User: The target is the YwpF-like protein from Bacillales.

Target sequence: MKTFKLLQLEVQGQDLPLEDGVIINQENSRQSWLLEAFLTEDMNAFLTPLLEEQTVVHARAVISFPDNEPAPFELVVRAIKPIGERVSVLFSGKLVARRQQYAEQLLASLLAEDLSEEQLLTQFKTGMRNRPRL

Starting nanobody, numbered sequentially along the chain: QVQLVESGGGLVQAGGSLRLSCAASGRTFDIAVMGWFRQAPGKERDIVAAILLRHGTTYYADSVKGRFTISRDNAKNTVYLQMNSLKPEDTAVYYCNAGSEGEGDEEGDDSWGQGTQVTVSS

The two are predicted to dock like this:
Amino acid sequence: MKTFKLLQLEVQGQDLPLEDGVIINQENSRQSWLLEAFLTEDMNAFLTPLLEEQTVVHARAVISFPDNEPAPFELVVRAIKPIGERVSVLFSGKLVARRQQYAEQLLASLLAEDLSEEQLLTQFKTGMRNRPRL
Amino acid sequence: QVQLVESGGGLVQAGGSLRLSCAASGRTFDIAVMGWFRQAPGKERDIVAAILLRHGTTYYADSVKGRFTISRDNAKNTVYLQMNSLKPEDTAVYYCNAGSEGEGDEEGDDSWGQGTQVTVSS
Repeated sequence: MKTFKLLQLEVQGQDLPLEDGVIINQENSRQSWLLEAFLTEDMNAFLTPLLEEQTVVHARAVISFPDNEPAPFELVVRAIKPIGERVSVLFSGKLVARRQQYAEQLLASLLAEDLSEEQLLTQFKTGMRNRPRL
Repeated sequence: QVQLVESGGGLVQAGGSLRLSCAASGRTFDIAVMGWFRQAPGKERDIVAAILLRHGTTYYADSVKGRFTISRDNAKNTVYLQMNSLKPEDTAVYYCNAGSEGEGDEEGDDSWGQGTQVTVSS
């Protein structure tokens, strides 16, 4: 298990107020990850339904350095452990397709259109910035 | 780095119990997670259970949840896997793993034990 510092976590658009956290790569062919977030107990109202329903959520995590681009994850809440007025929340899931894989899919989509070279470059740059659903 | 020593494997009847131990030594002060993996013949090595050492939060694979318990000795860098209600499908080599905190952009190193065989007879 390879570990990294978890600095910021957004779940379903909600910023979670981390006191600390860790992110763990299991390094298997399933590309499975574990994320621990240490939070205040007032986050229970948001997180408990996600645990009970085993909801797959979209998350964005800032890893290792504050200036790093947030990494996208699809996560499920696995555990909520009470510790005084805090909770340790464990998520498991997968890192979403990387920038390179998205770029290849976007390019394939644009190449299927009858675009000029200038239009292709412009739409590729815009698509990489905005990440429209393909 | 970190050395891991596993013990407690063996042969057991279905429905029986075993307790695996994993003792960590060496540079142990920055271990962030310890866990158990297993590999059956012809299958990938996959996670069984993990304990995150800062807060003691535990993870279990769905196939073992409710039957297996990971725990730690507070005074030592030792983790245990209590395996109850064992099934023939639990037959595998069980490996201990310890992951250390990463530095900067670099992921933390990990260490593996040599593995211990668990065989569950029907």

All structures and binding outcomes here are computational predictions, and none has been measured.

What does L52R+G56E do to the nanobody?

Expert: In CDR2, L52 packs on the target's I24, E36 and L90, and G56 makes a backbone hydrogen bond to target K81. The modelled interface deteriorates sharply. E56 keeps that bond, while R52 forms salt bridges with target D20 and E36 but leaves I24 and L90. The new charge pairs probably cannot replace that hydrophobic packing.

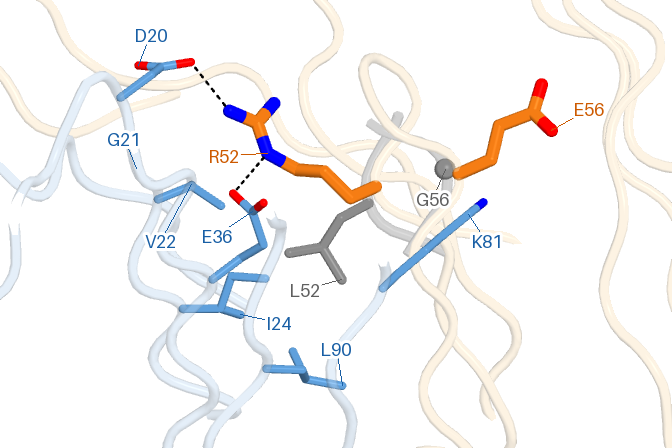
L52R+G56E near target D20, I24, E36, K81 and L90, with old side chains gray, new ones orange and target residues blue. Throughout, dashed lines are the polar contacts of just the one model drawn; a bond that most other predictions lack is treated as absent in the text.

User: What about E106Y+G108L in CDR3?

Expert: E106 only grazes target F4, and G108 shares a backbone hydrogen bond with target T3. This mutant is expected to reduce affinity. Neither new side chain finds a steady contact and the bond disappears, suggesting that the loop fits less well.

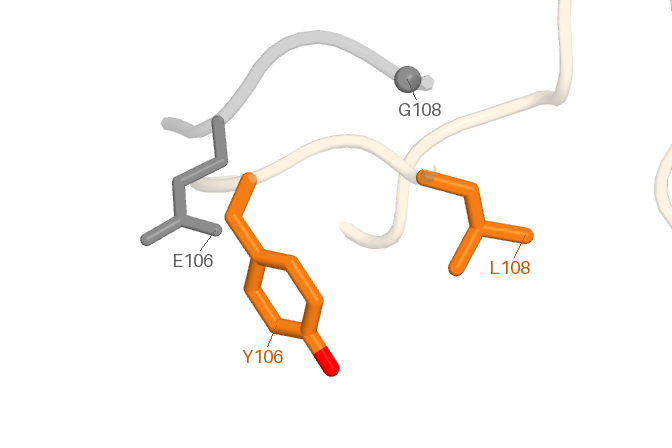
E106Y+G108L, with the old binder overlaid on the new pose.

User: And G104A+D110N?

Expert: G104's backbone hydrogen-bonds to target S64. D110 bonds to target M1's backbone, packs on M1 and K2, and forms a salt bridge with K2, despite the like-charged E27 nearby. The modelled interface deteriorates. A104 trades its bond for packing on target F65, and N110 bonds to E27 but loses K2. The salt bridge may be worth more than relief from repulsion.

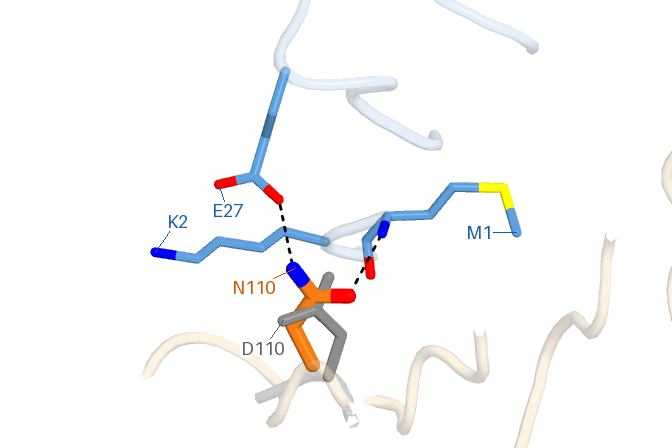
D110N beside target M1, K2 and E27.

User: How does G35D+Y59W+G108Q fare?

Expert: G35 in CDR1 brushes target M1, Y59 in CDR2 rests on target L34, R78 and L90, and G108 has its backbone bond. A large drop in affinity is predicted. W59 loses L34, Q108 loses the bond, and binder D62's salt bridge to R78 breaks. D35 packs on M1, possibly burying a charge, but no single cause is isolated.

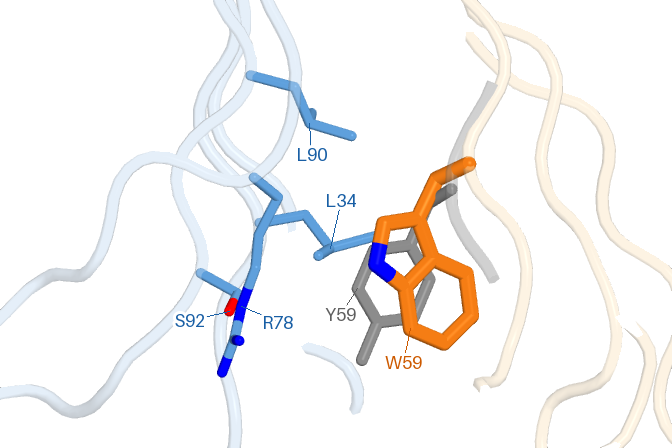
Y59W among target L34, R78, L90 and S92.

User: What happens with V33I+D110M?

Expert: V33 in CDR1 packs on target M1 and I24, while D110 holds M1 and K2. The modelled interface deteriorates greatly. I33 keeps valine's partners, but M110 only packs against target M1, K2 and E27. Losing aspartate's hydrogen bond and salt bridge is a plausible cause.

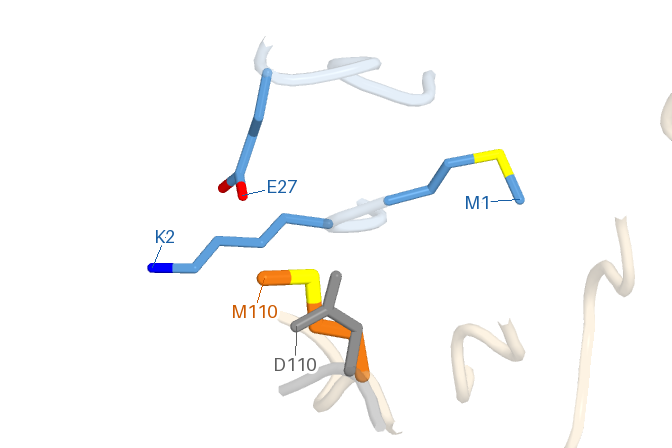
D110M with target M1, K2 and E27.

User: And M34A+G108Y?

Expert: M34 hardly touches target M1, and G108 bonds to target T3. Affinity is expected to fall. A34 stays marginal, Y108 merely skims target K2, and binder H55 and T57 lose hydrogen bonds. The ring seems to offer nothing in return for the backbone bond.

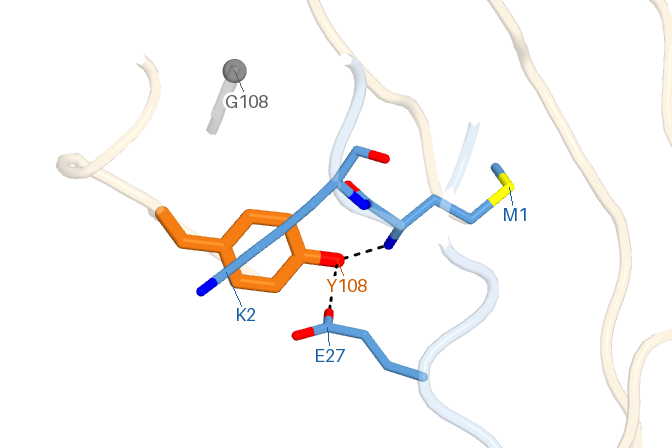
G108Y near target M1, K2 and E27, with the old binder overlaid on the new pose.

User: What does V33S+L52K+G102N do?

Expert: V33 and L52 both pack on target I24, and G102 in CDR3 grazes target T3. The modelled interface deteriorates severely, and the pose changes. S33 and K52 have no steady partners, while N102 lands on target L95. Making both hydrophobic residues polar probably removes an anchor.

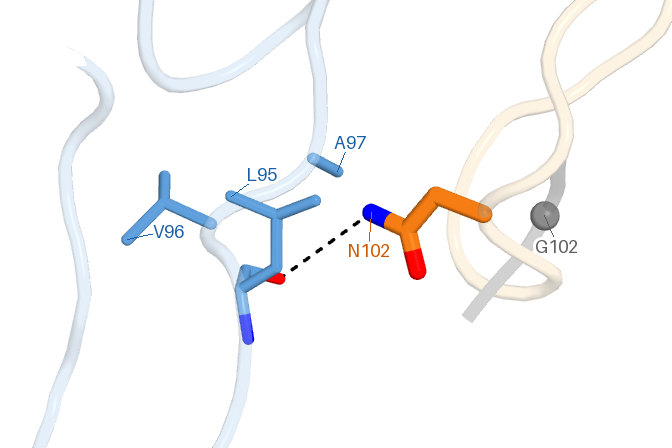
G102N near target L95, V96 and A97, with the old binder overlaid on the new pose.

User: How about G99A+D105I?

Expert: In CDR3, G99 lightly touches target M1 and T3, and D105 lies against target F65. Predicted affinity is essentially unchanged, so the starting design remains the template. A99 packs on M1 and I105 still meets F65, which suggests that this contact does not need an acid.

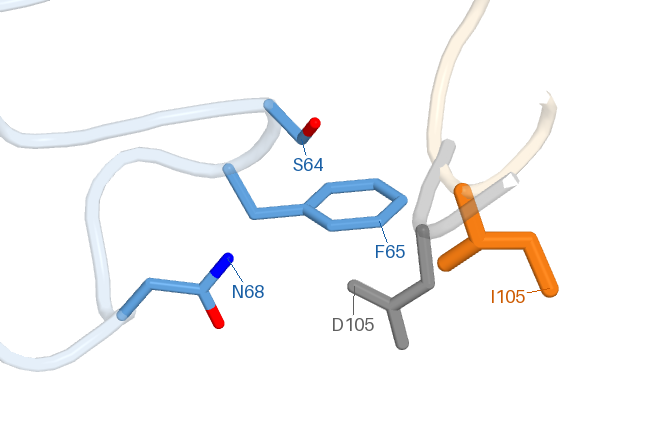
D105I beside target S64, F65 and N68.

User: And G35D+R54I+S100T?

Expert: G35 sits near target M1, R54 forms a salt bridge with target D20, and S100's backbone bonds to target T3. The modelled interface deteriorates drastically, leaving no reliable pose to interpret. Isoleucine cannot form that salt bridge, and both G35D mutants do badly, but the causes are not separable.

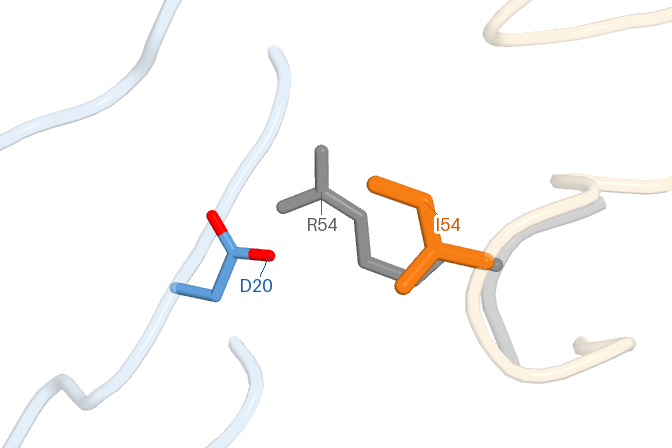
R54I with target D20.

User: What about H55R+D109S?

Expert: H55 in CDR2 hydrogen-bonds to target D20, packs on F38 and I83, and makes a backbone bond to K81. D109 scarcely touches target K2. This pair is expected to enhance affinity and becomes the template. R55 keeps those partners, adds target S88, and forms salt bridges with both D20 and E36, though binder D110 loses its own to K2. Arginine's long chain and charged tip seem suited to this partly hydrophobic, partly acidic site. S109 stays peripheral, but its share is not isolated.

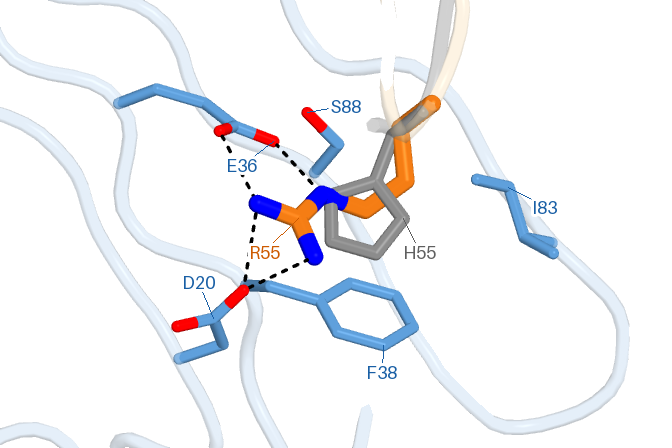
H55R among target D20, E36, F38, I83 and S88.

User: What does N97K+E107M do to that template?

Expert: In CDR3, N97 packs on target M1 and bonds to its backbone. E107 packs on target K2 and F4 and pairs with K2's charge. A steep loss of affinity is predicted. K97 and M107 retain only packing, on M1 and K2 respectively. The lost polar contacts probably matter, and lysine may be unwelcome near the target's positive amino terminus.

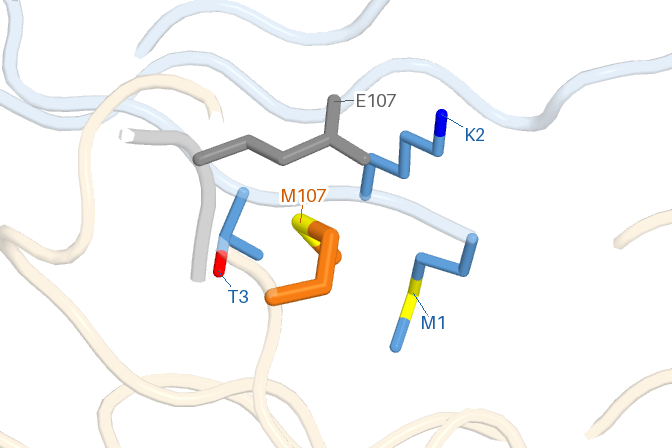
E107M near target M1, K2 and T3, with the old binder overlaid on the new pose.

User: And M34V+E101G+G108P?

Expert: M34 and E101 only brush target M1 and T3 respectively, and G108 has its backbone bond to T3. The modelled interface improves, and all three mutations enter the template. V34 and G101 remain marginal, but P108 packs on target K2, T3 and F4. Binder D110 takes over the K2 salt bridge from E107, and framework E44 gains one with target R30. Proline may shape the loop in a way that leucine, glutamine and tyrosine do not, although its companions could contribute.

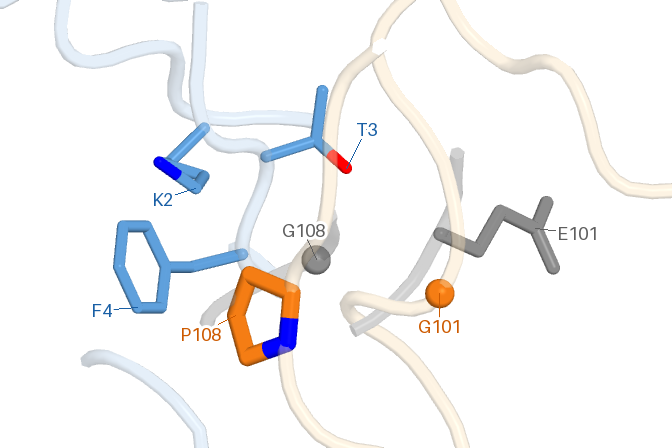
G108P and E101G beside target K2, T3 and F4.

User: How does L52A+P108V compare?

Expert: L52 covers target I24, E36 and L90, and P108 lies along target K2 to F4. Expected affinity falls sharply. A52 reaches only E36, V108 has no steady contact, and framework salt bridges to target R30 and R78 vanish. Alanine is probably too short, and valine lacks proline's backbone constraint.

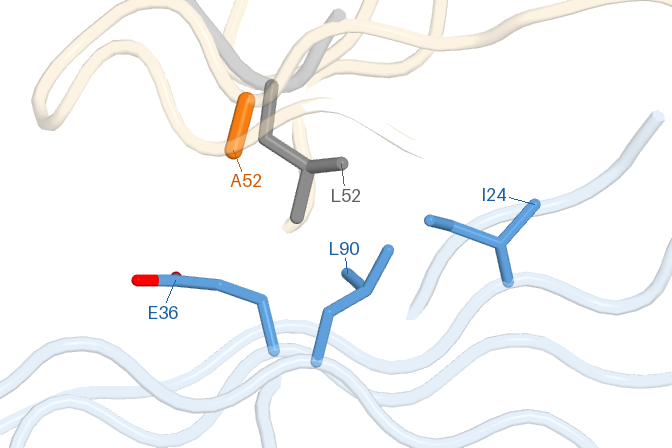
L52A with target I24, E36 and L90.

User: What about G56Y+T57V?

Expert: G56's backbone bonds to target K81, and T57 hydrogen-bonds to target S88. The modelled interface holds about level, and the template stays. Y56 preserves the backbone bond, while V57 packs on target L90, perhaps compensating for the missing hydroxyl.

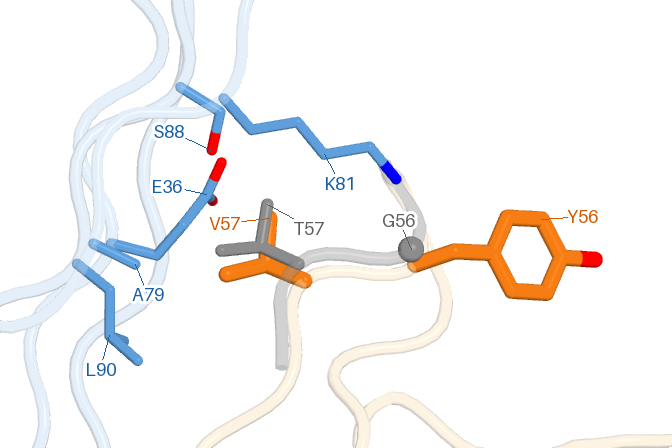
G56Y+T57V near target E36, A79, K81, S88 and L90.

User: And G56R+Y59W?

Expert: G56 bonds to target K81, and Y59 packs on target L34, R78 and L90. The pair is expected to reduce affinity. R56 loses the bond, possibly through repulsion from the lysine, and W59 loses R78. Both tryptophan mutants drop one of tyrosine's partners, hinting at a poorer fit.

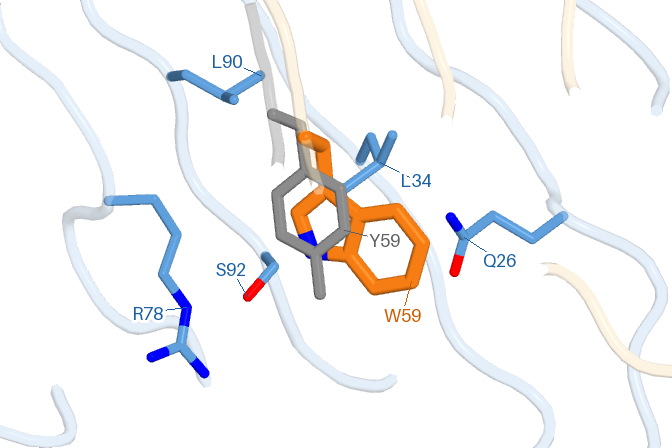
Y59W near target Q26, L34, R78, L90 and S92.

User: What happens with V33F+L52N+R55S?

Expert: V33 and L52 share target I24, and R55 bridges target D20 and E36. The modelled interface deteriorates heavily, with no dependable pose. The likely costs are leucine's packing and arginine's charge, and phenylalanine may add crowding.

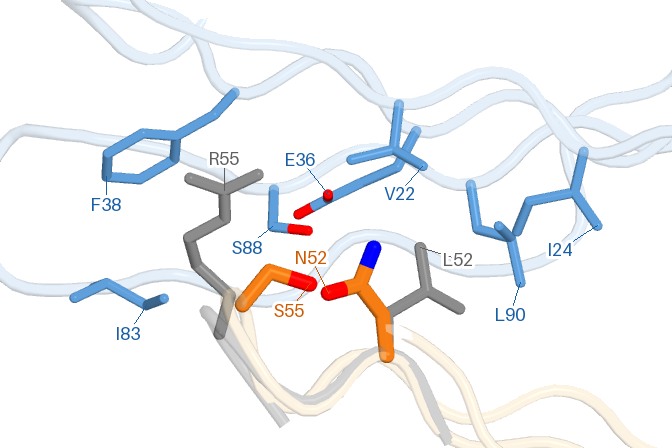
L52N and R55S near target I24, E36, F38 and L90, with the mutant overlaid on the template's pose.

User: How about T57F+Y59E+N97F?

Expert: T57 bonds to target S88, Y59 covers target L34, R78 and L90, and N97 bonds to target M1. Predicted affinity drops greatly, and the pose is too uncertain to read. Removing two hydrogen-bonding side chains and an aromatic contact together may be too much.

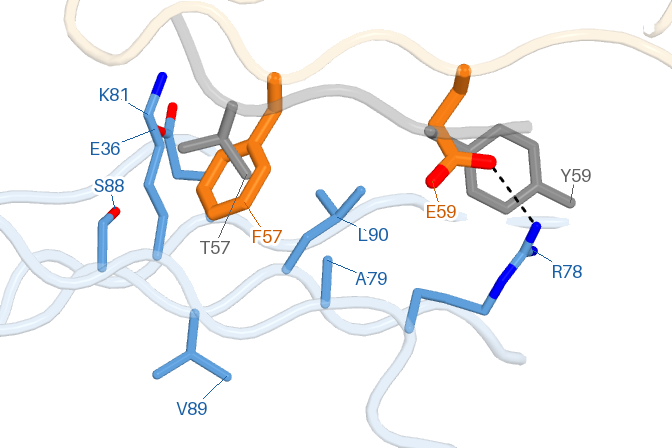
T57F and Y59E near target E36, R78, S88 and L90.

User: And G101W+G102W?

Expert: Both glycines graze target T3, and G102 also brushes F4 and K5. The modelled interface deteriorates sharply. W101 packs on target T3, F4, K5 and V22, while W102 packs on F4 and makes a backbone bond to T3. However, binder E44 loses bonds to target S29 and R30. The rings may shift the binder, but the contacts do not fully explain the loss.

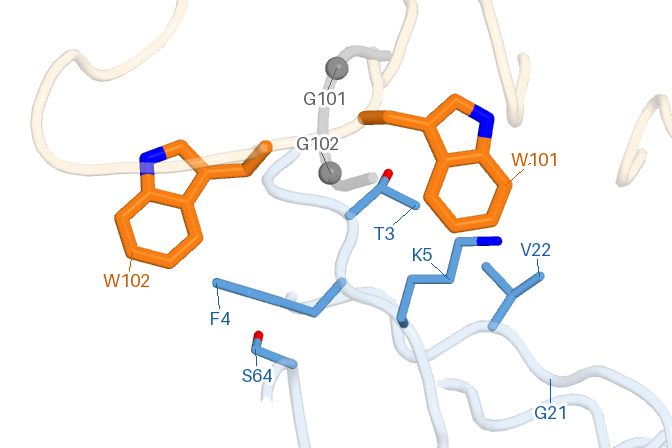
G101W+G102W near target T3, F4, K5 and V22.

User: Which design comes out best, and what does this target want?

Expert: The best predicted design carries M34V+H55R+E101G+G108P+D109S, and its modelled interface is confident.

Final sequence: QVQLVESGGGLVQAGGSLRLSCAASGRTFDIAVVGWFRQAPGKERDIVAAILLRRGTTYYADSVKGRFTISRDNAKNTVYLQMNSLKPEDTAVYYCNAGSGGEGDEEPSDSWGQGTQVTVSS

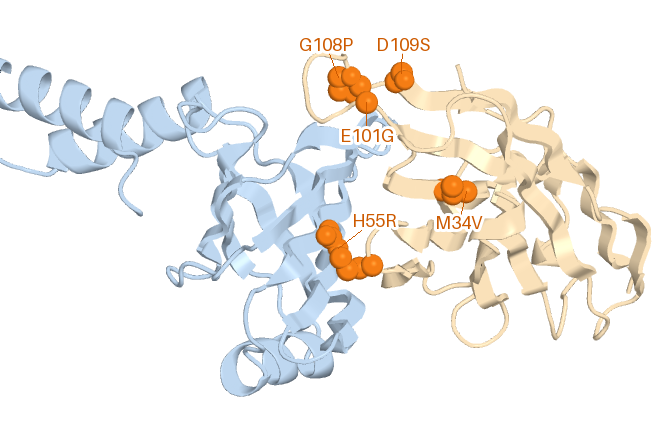
The final complex, with the target pale blue, the binder pale orange and side chains that differ from the start as orange spheres.

Since mutations come in groups, individual preferences are inferences. The predictions favor moderately sized hydrophobic side chains, V33 and L52, over target I24, and tyrosine at binder position 59 across target L34, R78 and L90. They favor R54 and R55 facing the target's acidic patch at D20 and E36, with R55 also packing on F38 and I83.

At the target's amino terminus, they favor binder N97 and D110 for polar contacts and P108 for compact packing. Framework E44, D46 and D62 supply acids for target R30 and R78.

Binder positions 56, 57, 99 and 105 appear to tolerate some substitutions. The predictions argue against shrinking L52 or making it polar, aspartate at 35, tryptophan at 59, neutralizing D110, and bulky side chains at 101, 102 or 108.